Engineer: Let's put the two sequences down first. What are we working with?

Analyst: The target is a PKD domain-containing protein from Agromyces, possibly only one domain of it. The binder is a nanobody.

Target sequence: MQRSQPRPEPVGEFDSDEAEPDAPARPTAPPSDLCSPLDLADCVFVGAEPEPAPAGEPAVTMRDIASFRPGAPGNAMEPSGWAVVGLPANFMAEASVQTRSGTLLGRSAEVRFHPVGYRWTHSDGAAVQASAPGATWEQLGQAEFTATATSHAYAASGEYTVDLTVVYVAEYRFDGSVWRWIDGTLSVPGAPQSVLVGEFDTVLVTGDCHAAPDGPGC
Starting nanobody: QVQLVESGGGLVQAGGSLRLSCAASGATSSLKIMTWFRQAPGKEREFVAAVGTTRGLTTYLPSVKGRFTISRDNAKNTVYLQMSSLKPEDTAVYYCGGATKISLFKASLYDYWGQGTQVTVSS

Predicted complex (target, then binder):
Amino acid sequence: MQRSQPRPEPVGEFDSDEAEPDAPARPTAPPSDLCSPLDLADCVFVGAEPEPAPAGEPAVTMRDIASFRPGAPGNAMEPSGWAVVGLPANFMAEASVQTRSGTLLGRSAEVRFHPVGYRWTHSDGAAVQASAPGATWEQLGQAEFTATATSHAYAASGEYTVDLTVVYVAEYRFDGSVWRWIDGTLSVPGAPQSVLVGEFDTVLVTGDCHAAPDGPGC
Amino acid sequence: QVQLVESGGGLVQAGGSLRLSCAASGATSSLKIMTWFRQAPGKEREFVAAVGTTRGLTTYLPSVKGRFTISRDNAKNTVYLQMSSLKPEDTAVYYCGGATKISLFKASLYDYWGQGTQVTVSS
Repeated sequence: MQRSQPRPEPVGEFDSDEAEPDAPARPTAPPSDLCSPLDLADCVFVGAEPEPAPAGEPAVTMRDIASFRPGAPGNAMEPSGWAVVGLPANFMAEASVQTRSGTLLGRSAEVRFHPVGYRWTHSDGAAVQASAPGATWEQLGQAEFTATATSHAYAASGEYTVDLTVVYVAEYRFDGSVWRWIDGTLSVPGAPQSVLVGEFDTVLVTGDCHAAPDGPGC
Repeated sequence: QVQLVESGGGLVQAGGSLRLSCAASGATSSLKIMTWFRQAPGKEREFVAAVGTTRGLTTYLPSVKGRFTISRDNAKNTVYLQMSSLKPEDTAVYYCGGATKISLFKASLYDYWGQGTQVTVSS
């Protein structure tokens, strides 16, 4: 989503040395306890504050970097393409830090995108939000068909789709410069994932797909 | 109430292609999924591919994914299995199954069955 115009930093709101004239723009504090997986707008900065733009230069905005947009993230699941009624299916985003080069405001530049939020929208009406991309059951050390932070259980058999949106924050640098954060976020959709959800005999569990990946149901 | 009839089997050399058909008749509006299974001599019936009847979503046995394509012609109530890059290990009797609830991999959960069509892949 394109944000409205970047807000210039008010000079003089810094209160170090109360008698000082206009102090340098105060570093923006990272979002404190408002940085939750369900409210990703407040989680965009974790760690050290980025350096402000040099004096006399306008701040770079998300609109300015539209041509650097990262590629569509992957939208994976296990089991692959199917699920069992009432049991969790596990969803994973395939998104990474991406650096793109190009021309920014007439100058050679790089833009680096960091994924910070993930939203799966299921066609049964459910939505799942997370601050991490998810991981396989094996990577998590969990049994198959158990809940994860990015899982979903379908209540009825049927044919469903799942859309992924990845939220990025971005930083830029011109050749030879330091990285500077860009205010706002960028939401990038992934390809839809299709899910065929069916009934399962509760007495019989299919074989271990990790040990026999060519087996039925894998 | 539902009758399923398979056709299109035969003898083909390795690397070849076949298209199987499964024509459904009777109370076909009750079907939620149609599925191909196969059974090689001395083995249990094995899931191959399924297609949902509402949106046409599909799933496949991993060893056939990319080589086989299941599809459905809603107007004809017919499901196809397009098989390409066939291997000798694909030799089996292929059965069409139908169910009134989506049941993916377990043959015992299917309500209706055809009589099967033989596929033989020679070296």

Both chains are numbered sequentially from their first residue, not by an antibody scheme.

Engineer: Where does the nanobody sit?

Analyst: On a largely greasy strand surface of the target, with W82, Y160, V195, L196 and V197, edged by the acidic residues E159, E199 and D201. In the starting model, binder residues T53 to L57 in CDR2 all make backbone H-bonds to target E159. In CDR3, binder K101 forms a salt bridge with target E199, while I102, L104 and F105 cover G158, W82, L196, G198 and G217. Nothing here is measured: the structures and every effect on binding are a model's predictions. I call the best design so far "the template", and each trial edits it.

Engineer: Trial 1 makes two edits, R55L in CDR2 and I102M in CDR3. In terms of predicted binding, is that an improvement or a regression over the template?

Analyst: An improvement, by the prediction, so both edits carry forward. L55 keeps R55's backbone H-bond and side-chain contact with target E159. M102 now reaches S157 and V197 as well as G158 and L196, though I102's contacts with G198 and E199 drop out. Methionine's longer, flexible side chain may help there, but the edits come together, so neither earns the credit.

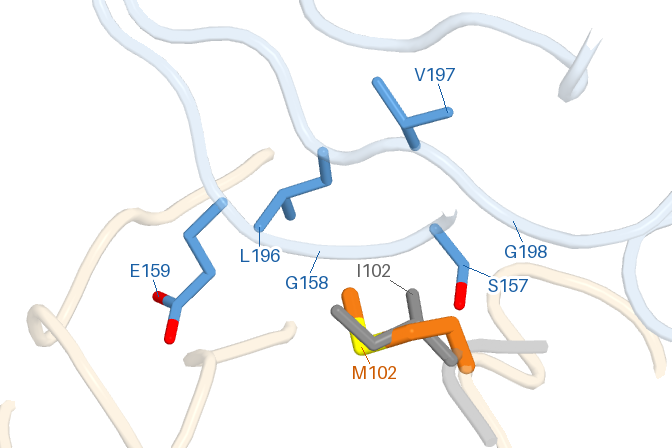
Close-up of I102M, with the old side chain gray, the new one orange, and target residues S157, G158, E159, L196, V197 and G198 blue. Dashes in these pictures mark polar contacts in a single prediction; the text goes by what most predictions agree on, which may be fewer bonds.

Engineer: Trial 2 is L55S. Is it correct to say that it outperforms the template in predicted binding?

Analyst: Incorrect; it is predicted to underperform by a wide margin, and L55 stays. In the template L55 lies against target E159 and H-bonds to it through its backbone. With S55 the model finds no placement it trusts. Serine is smaller and polar, so lost greasy contact is a plausible reason.

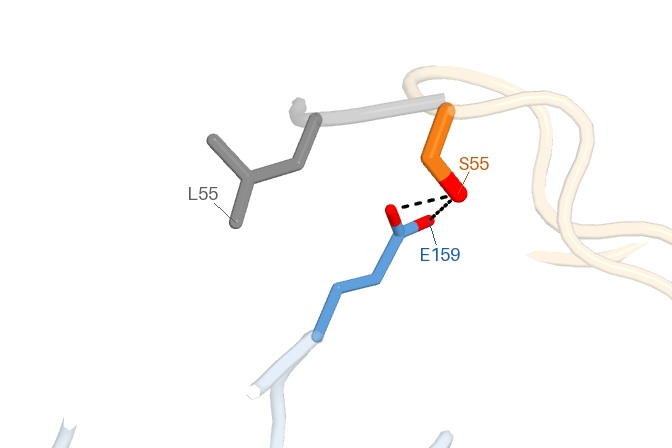
Close-up of L55S beside target residue E159.

Engineer: Trial 3 is T58R, also in CDR2. Does it do anything to predicted binding at all?

Analyst: Yes, it weakens it severely, so T58 remains. T58 only grazes target L196, and the variant has no reliable pose to compare. Arginine is much larger and charged, which probably suits a spot beside a leucine poorly.

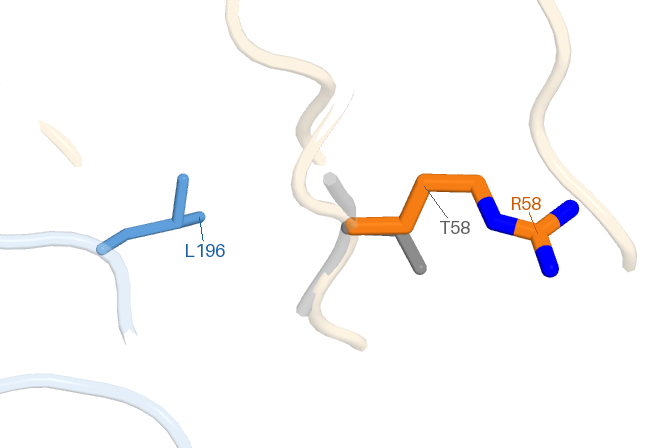
Close-up of T58R, laid onto the earlier design's pose, with target residue L196.

Engineer: Trial 4 pairs T58M with K101S in CDR3. If we make both, do we lose predicted affinity?

Analyst: Yes, predicted affinity falls a long way, and the template is unchanged. T58 has only that slight touch on L196, and K101 has no lasting target contact in this template. The model cannot settle the variant's pose. Methionine is bulkier than threonine, but the contacts don't say which edit does the damage.

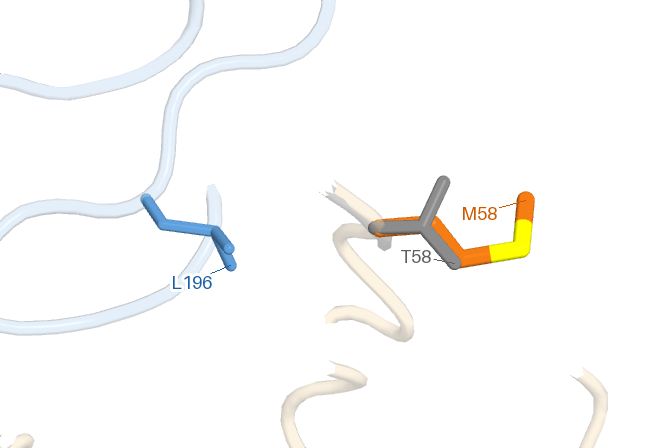
Close-up of T58M, laid onto the earlier design's pose, with target residue L196.

Engineer: Trial 5 is T58I alone. Harmful or helpful?

Analyst: Harmful, apparently, and strongly so in the prediction; T58 stays. Isoleucine is greasy, like its neighbor L196 on the target, yet the modelled complex loses its confident placement. Isoleucine is larger than threonine and lacks its hydroxyl, and either difference could matter.

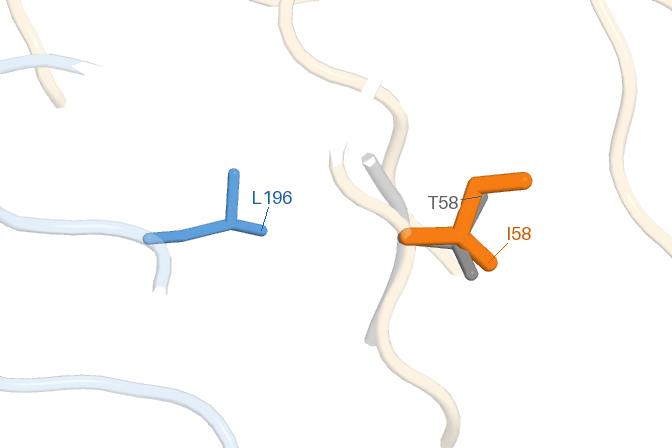
Close-up of T58I, laid onto the earlier design's pose, with target residue L196.

Engineer: Trial 6 combines L57I in CDR2 with L104S in CDR3. Improvement or regression, as predicted?

Analyst: A regression, and a large one, so neither edit is kept. In the template L57 touches target E159, Y160, S194 and L196, while L104 covers W82, L196 and V203. No dependable pose emerges for the pair. Serine at 104 would give up greasy surface, a likely cost, but this trial can't separate the two edits.

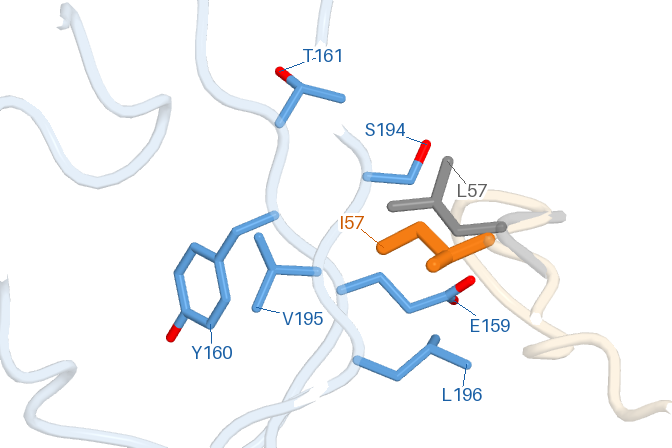
Close-up of L57I, laid onto the earlier design's pose, with target residues E159, Y160, T161, S194, V195 and L196.

Engineer: Trial 7 is L104V by itself. Does it outperform the template in the predictions?

Analyst: No; it is predicted to do far worse, and L104 stays. That leucine sits against target W82, L196 and V203. Valine is still greasy but smaller, so it may fill the space less well. The model offers no firm pose to check that against.

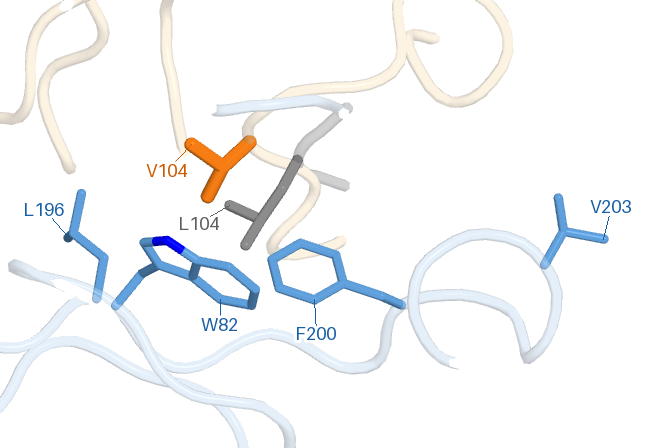
Close-up of L104V with target residues W82, L196, F200 and V203.

Engineer: Trial 8 is M102L. Does it change predicted binding at all?

Analyst: Yes, it weakens it greatly, so M102 is retained. M102 reaches target S157, G158, L196 and V197. Leucine is also greasy but shorter, and may not cover the same stretch; the variant's pose is too uncertain to confirm it.

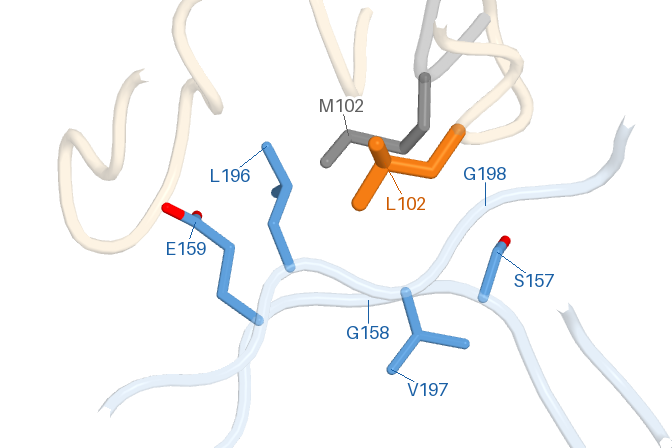
Close-up of M102L with target residues S157, G158, E159, L196, V197 and G198.

Engineer: Trial 9 makes S103V and K106P, both in CDR3. Do we lose predicted affinity?

Analyst: Yes, it falls, though less drastically than in trial 8, and the template stands. S103 only brushes target T202 and K106 has no stable contact, so the contacts don't explain the loss. Proline restricts the backbone, which may disturb the loop, but the two edits are not separated and the variant's pose is unclear.

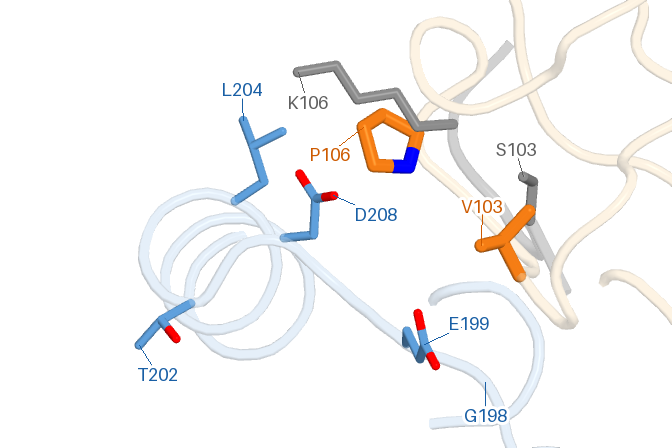
Close-up of S103V and K106P with target residues G198, E199, T202, L204 and D208.

Engineer: Trial 10 is L109Y, near the end of CDR3. Harmful or helpful?

Analyst: Harmful, apparently, with a large predicted drop; L109 stays. The leucine rests on target T202. Tyrosine is bulkier and aromatic, so it may not fit in the same place, and the model reaches no convincing pose for it.

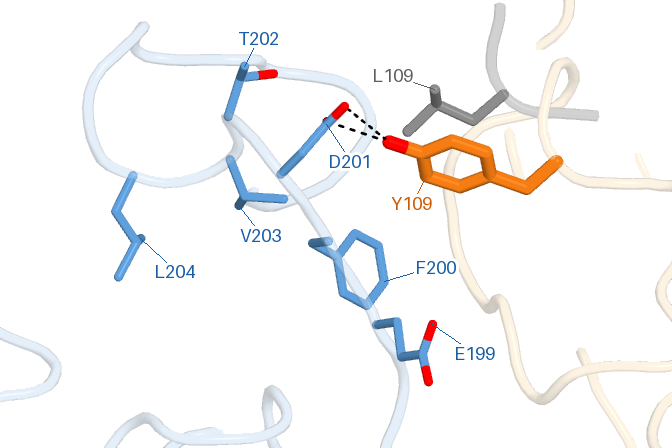
Close-up of L109Y with target residues E199, F200, D201, T202, V203 and L204.

Engineer: Trial 11 is L57Y. Improvement or regression in predicted binding?

Analyst: A regression, plain but not among the largest, so L57 remains. L57 contacts target E159, Y160, S194 and L196 and adds a backbone H-bond to E159. Tyrosine's larger ring is probably too much for this spot, though without a trustworthy pose that is only an inference.

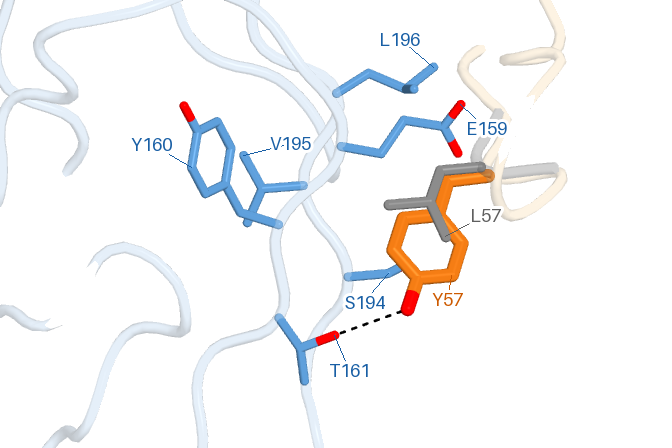
Close-up of L57Y with target residues E159, Y160, T161, S194, V195 and L196.

Engineer: Trial 12 is T54E in CDR2. Does it outperform the template, as predicted?

Analyst: Correct; it is predicted to bind better, and E54 joins the template. The backbone H-bond to target E159 survives. The new side chain, however, puts a negative charge near E159's own, which would normally be unfavorable. The contacts don't explain the gain.

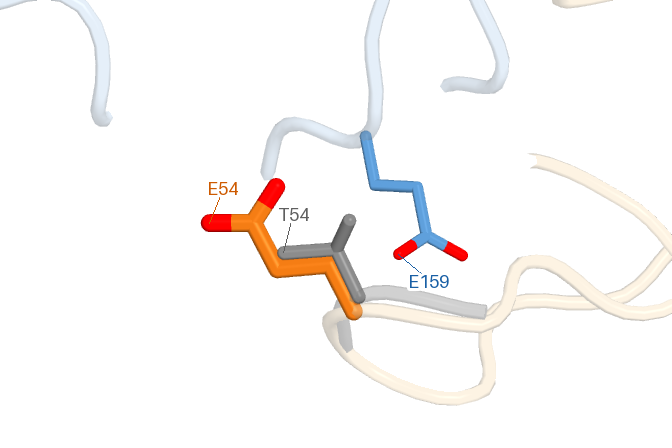
Close-up of T54E with target residue E159.

Engineer: Trial 13 is L57I, this time without L104S. Does it do anything to predicted binding?

Analyst: Yes, it strengthens it, so I57 enters the template. I57 keeps L57's backbone H-bond and its contacts with target E159, Y160, S194 and L196, and adds V195. Isoleucine is as greasy as leucine but shaped differently, which may suit this patch. In CDR3, M102 shifts from S157 and L196 to G198, and L109 lets go of T202.

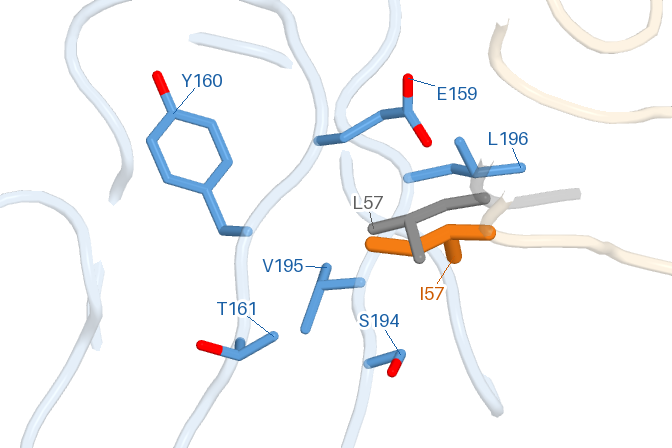
Close-up of L57I with target residues E159, Y160, T161, S194, V195 and L196.

Engineer: Trial 14 pairs K32R in CDR1 with K106S in CDR3. Do we lose predicted affinity?

Analyst: No, predicted affinity is about level, and the template is left as it is. K32 barely meets target E159, whereas R32 H-bonds to S157, including its backbone. K106 gives up only a faint touch on D201. The new H-bonds bring no visible net gain, and the contacts don't say why.

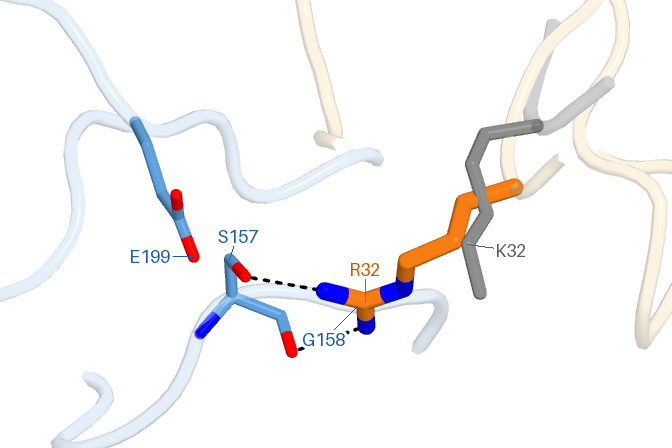
Close-up of K32R with target residues S157, G158 and E199.

Engineer: Trial 15 makes I57V and M102I together. Harmful or helpful?

Analyst: Harmful, apparently: predicted binding is worse, and both template residues stay. V57 keeps the backbone H-bond to target E159 but loses Y160, perhaps because valine is smaller. I102 holds the same contacts as M102, with G158, G198 and the backbone of E199. Binder K65 even gains an H-bond to S80. The lost Y160 contact is suggestive, but the edits aren't isolated.

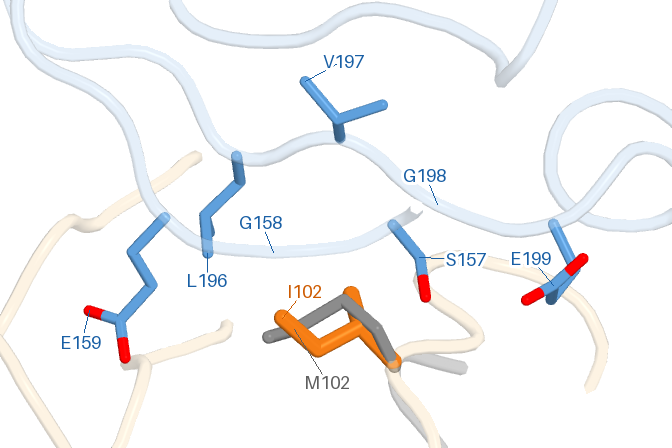
Close-up of M102I with target residues S157, G158, E159, L196, V197, G198 and E199.

Engineer: Trial 16 makes T53R in CDR2 and M102L in CDR3. Improvement or regression, by the prediction?

Analyst: A regression, and a steep one, so the template holds. T53 offers target E159 a backbone H-bond, and M102 touches G158 and G198. The variant's pose can't be relied on. M102L alone already fares far worse in trial 8, on an earlier template, so it may account for much of this; T53R's share is unknown.

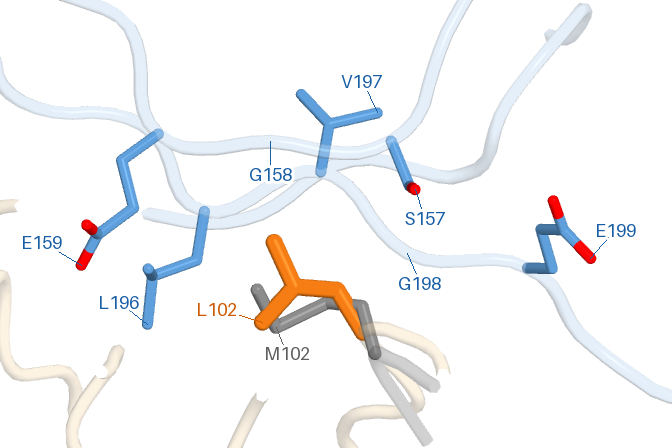
Close-up of M102L with target residues S157, G158, E159, L196, V197, G198 and E199.

Engineer: Which design ends up best overall?

Analyst: The one from trial 13, carrying T54E, R55L, L57I and I102M. It is predicted to bind far better than the starting design, and its modelled interface is confident.

Best design: QVQLVESGGGLVQAGGSLRLSCAASGATSSLKIMTWFRQAPGKEREFVAAVGTELGITTYLPSVKGRFTISRDNAKNTVYLQMSSLKPEDTAVYYCGGATKMSLFKASLYDYWGQGTQVTVSS

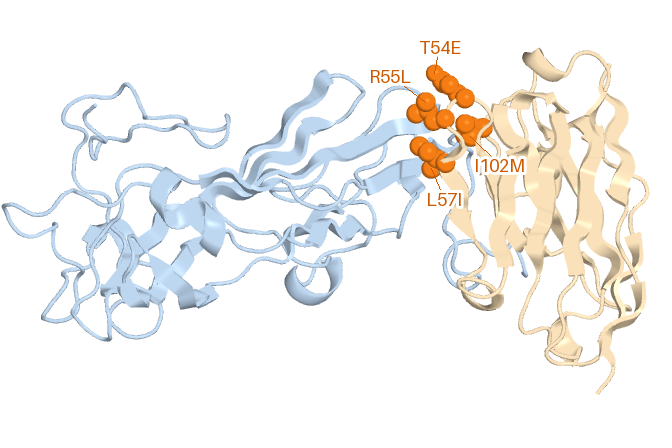
The whole final complex, with the target pale blue, the binder pale orange, and side chains that differ from the start as orange spheres.

Engineer: So what does this target want from a binder?

Analyst: The predictions favor a CDR2 whose backbone, from 53 to 57, H-bonds to target E159, and greasy side chains over the strands. At 57 they favor isoleucine over leucine, and tyrosine does worse; valine is tested only alongside M102I. At 104, leucine against W82 and L196 looks important: even valine fares far worse. At 102, methionine beats leucine, while isoleucine remains unresolved because it always changes with another residue. At 55, leucine is favored over serine, but its edge over arginine isn't isolated.

Engineer: And the less obvious positions?

Analyst: Keep threonine at 58: arginine and isoleucine each fail alone, and methionine fails alongside K101S. A light contact doesn't mean a free position. Leucine is preferred to tyrosine at 109. Glutamate at 54 is favored despite sitting near E159, for reasons the contacts don't show. K32R with K106S looks tolerable, while S103V with K106P does not. F105 lies on W82 and P216, and K101 lies near the acidic E199, where a positive charge makes sense; F105 is never edited and K101 never alone, so keeping both is the cautious choice. Above all, avoid trimming or swapping the greasy contacts at 55, 102 and 104 as the failed edits do, and avoid bulk at 58.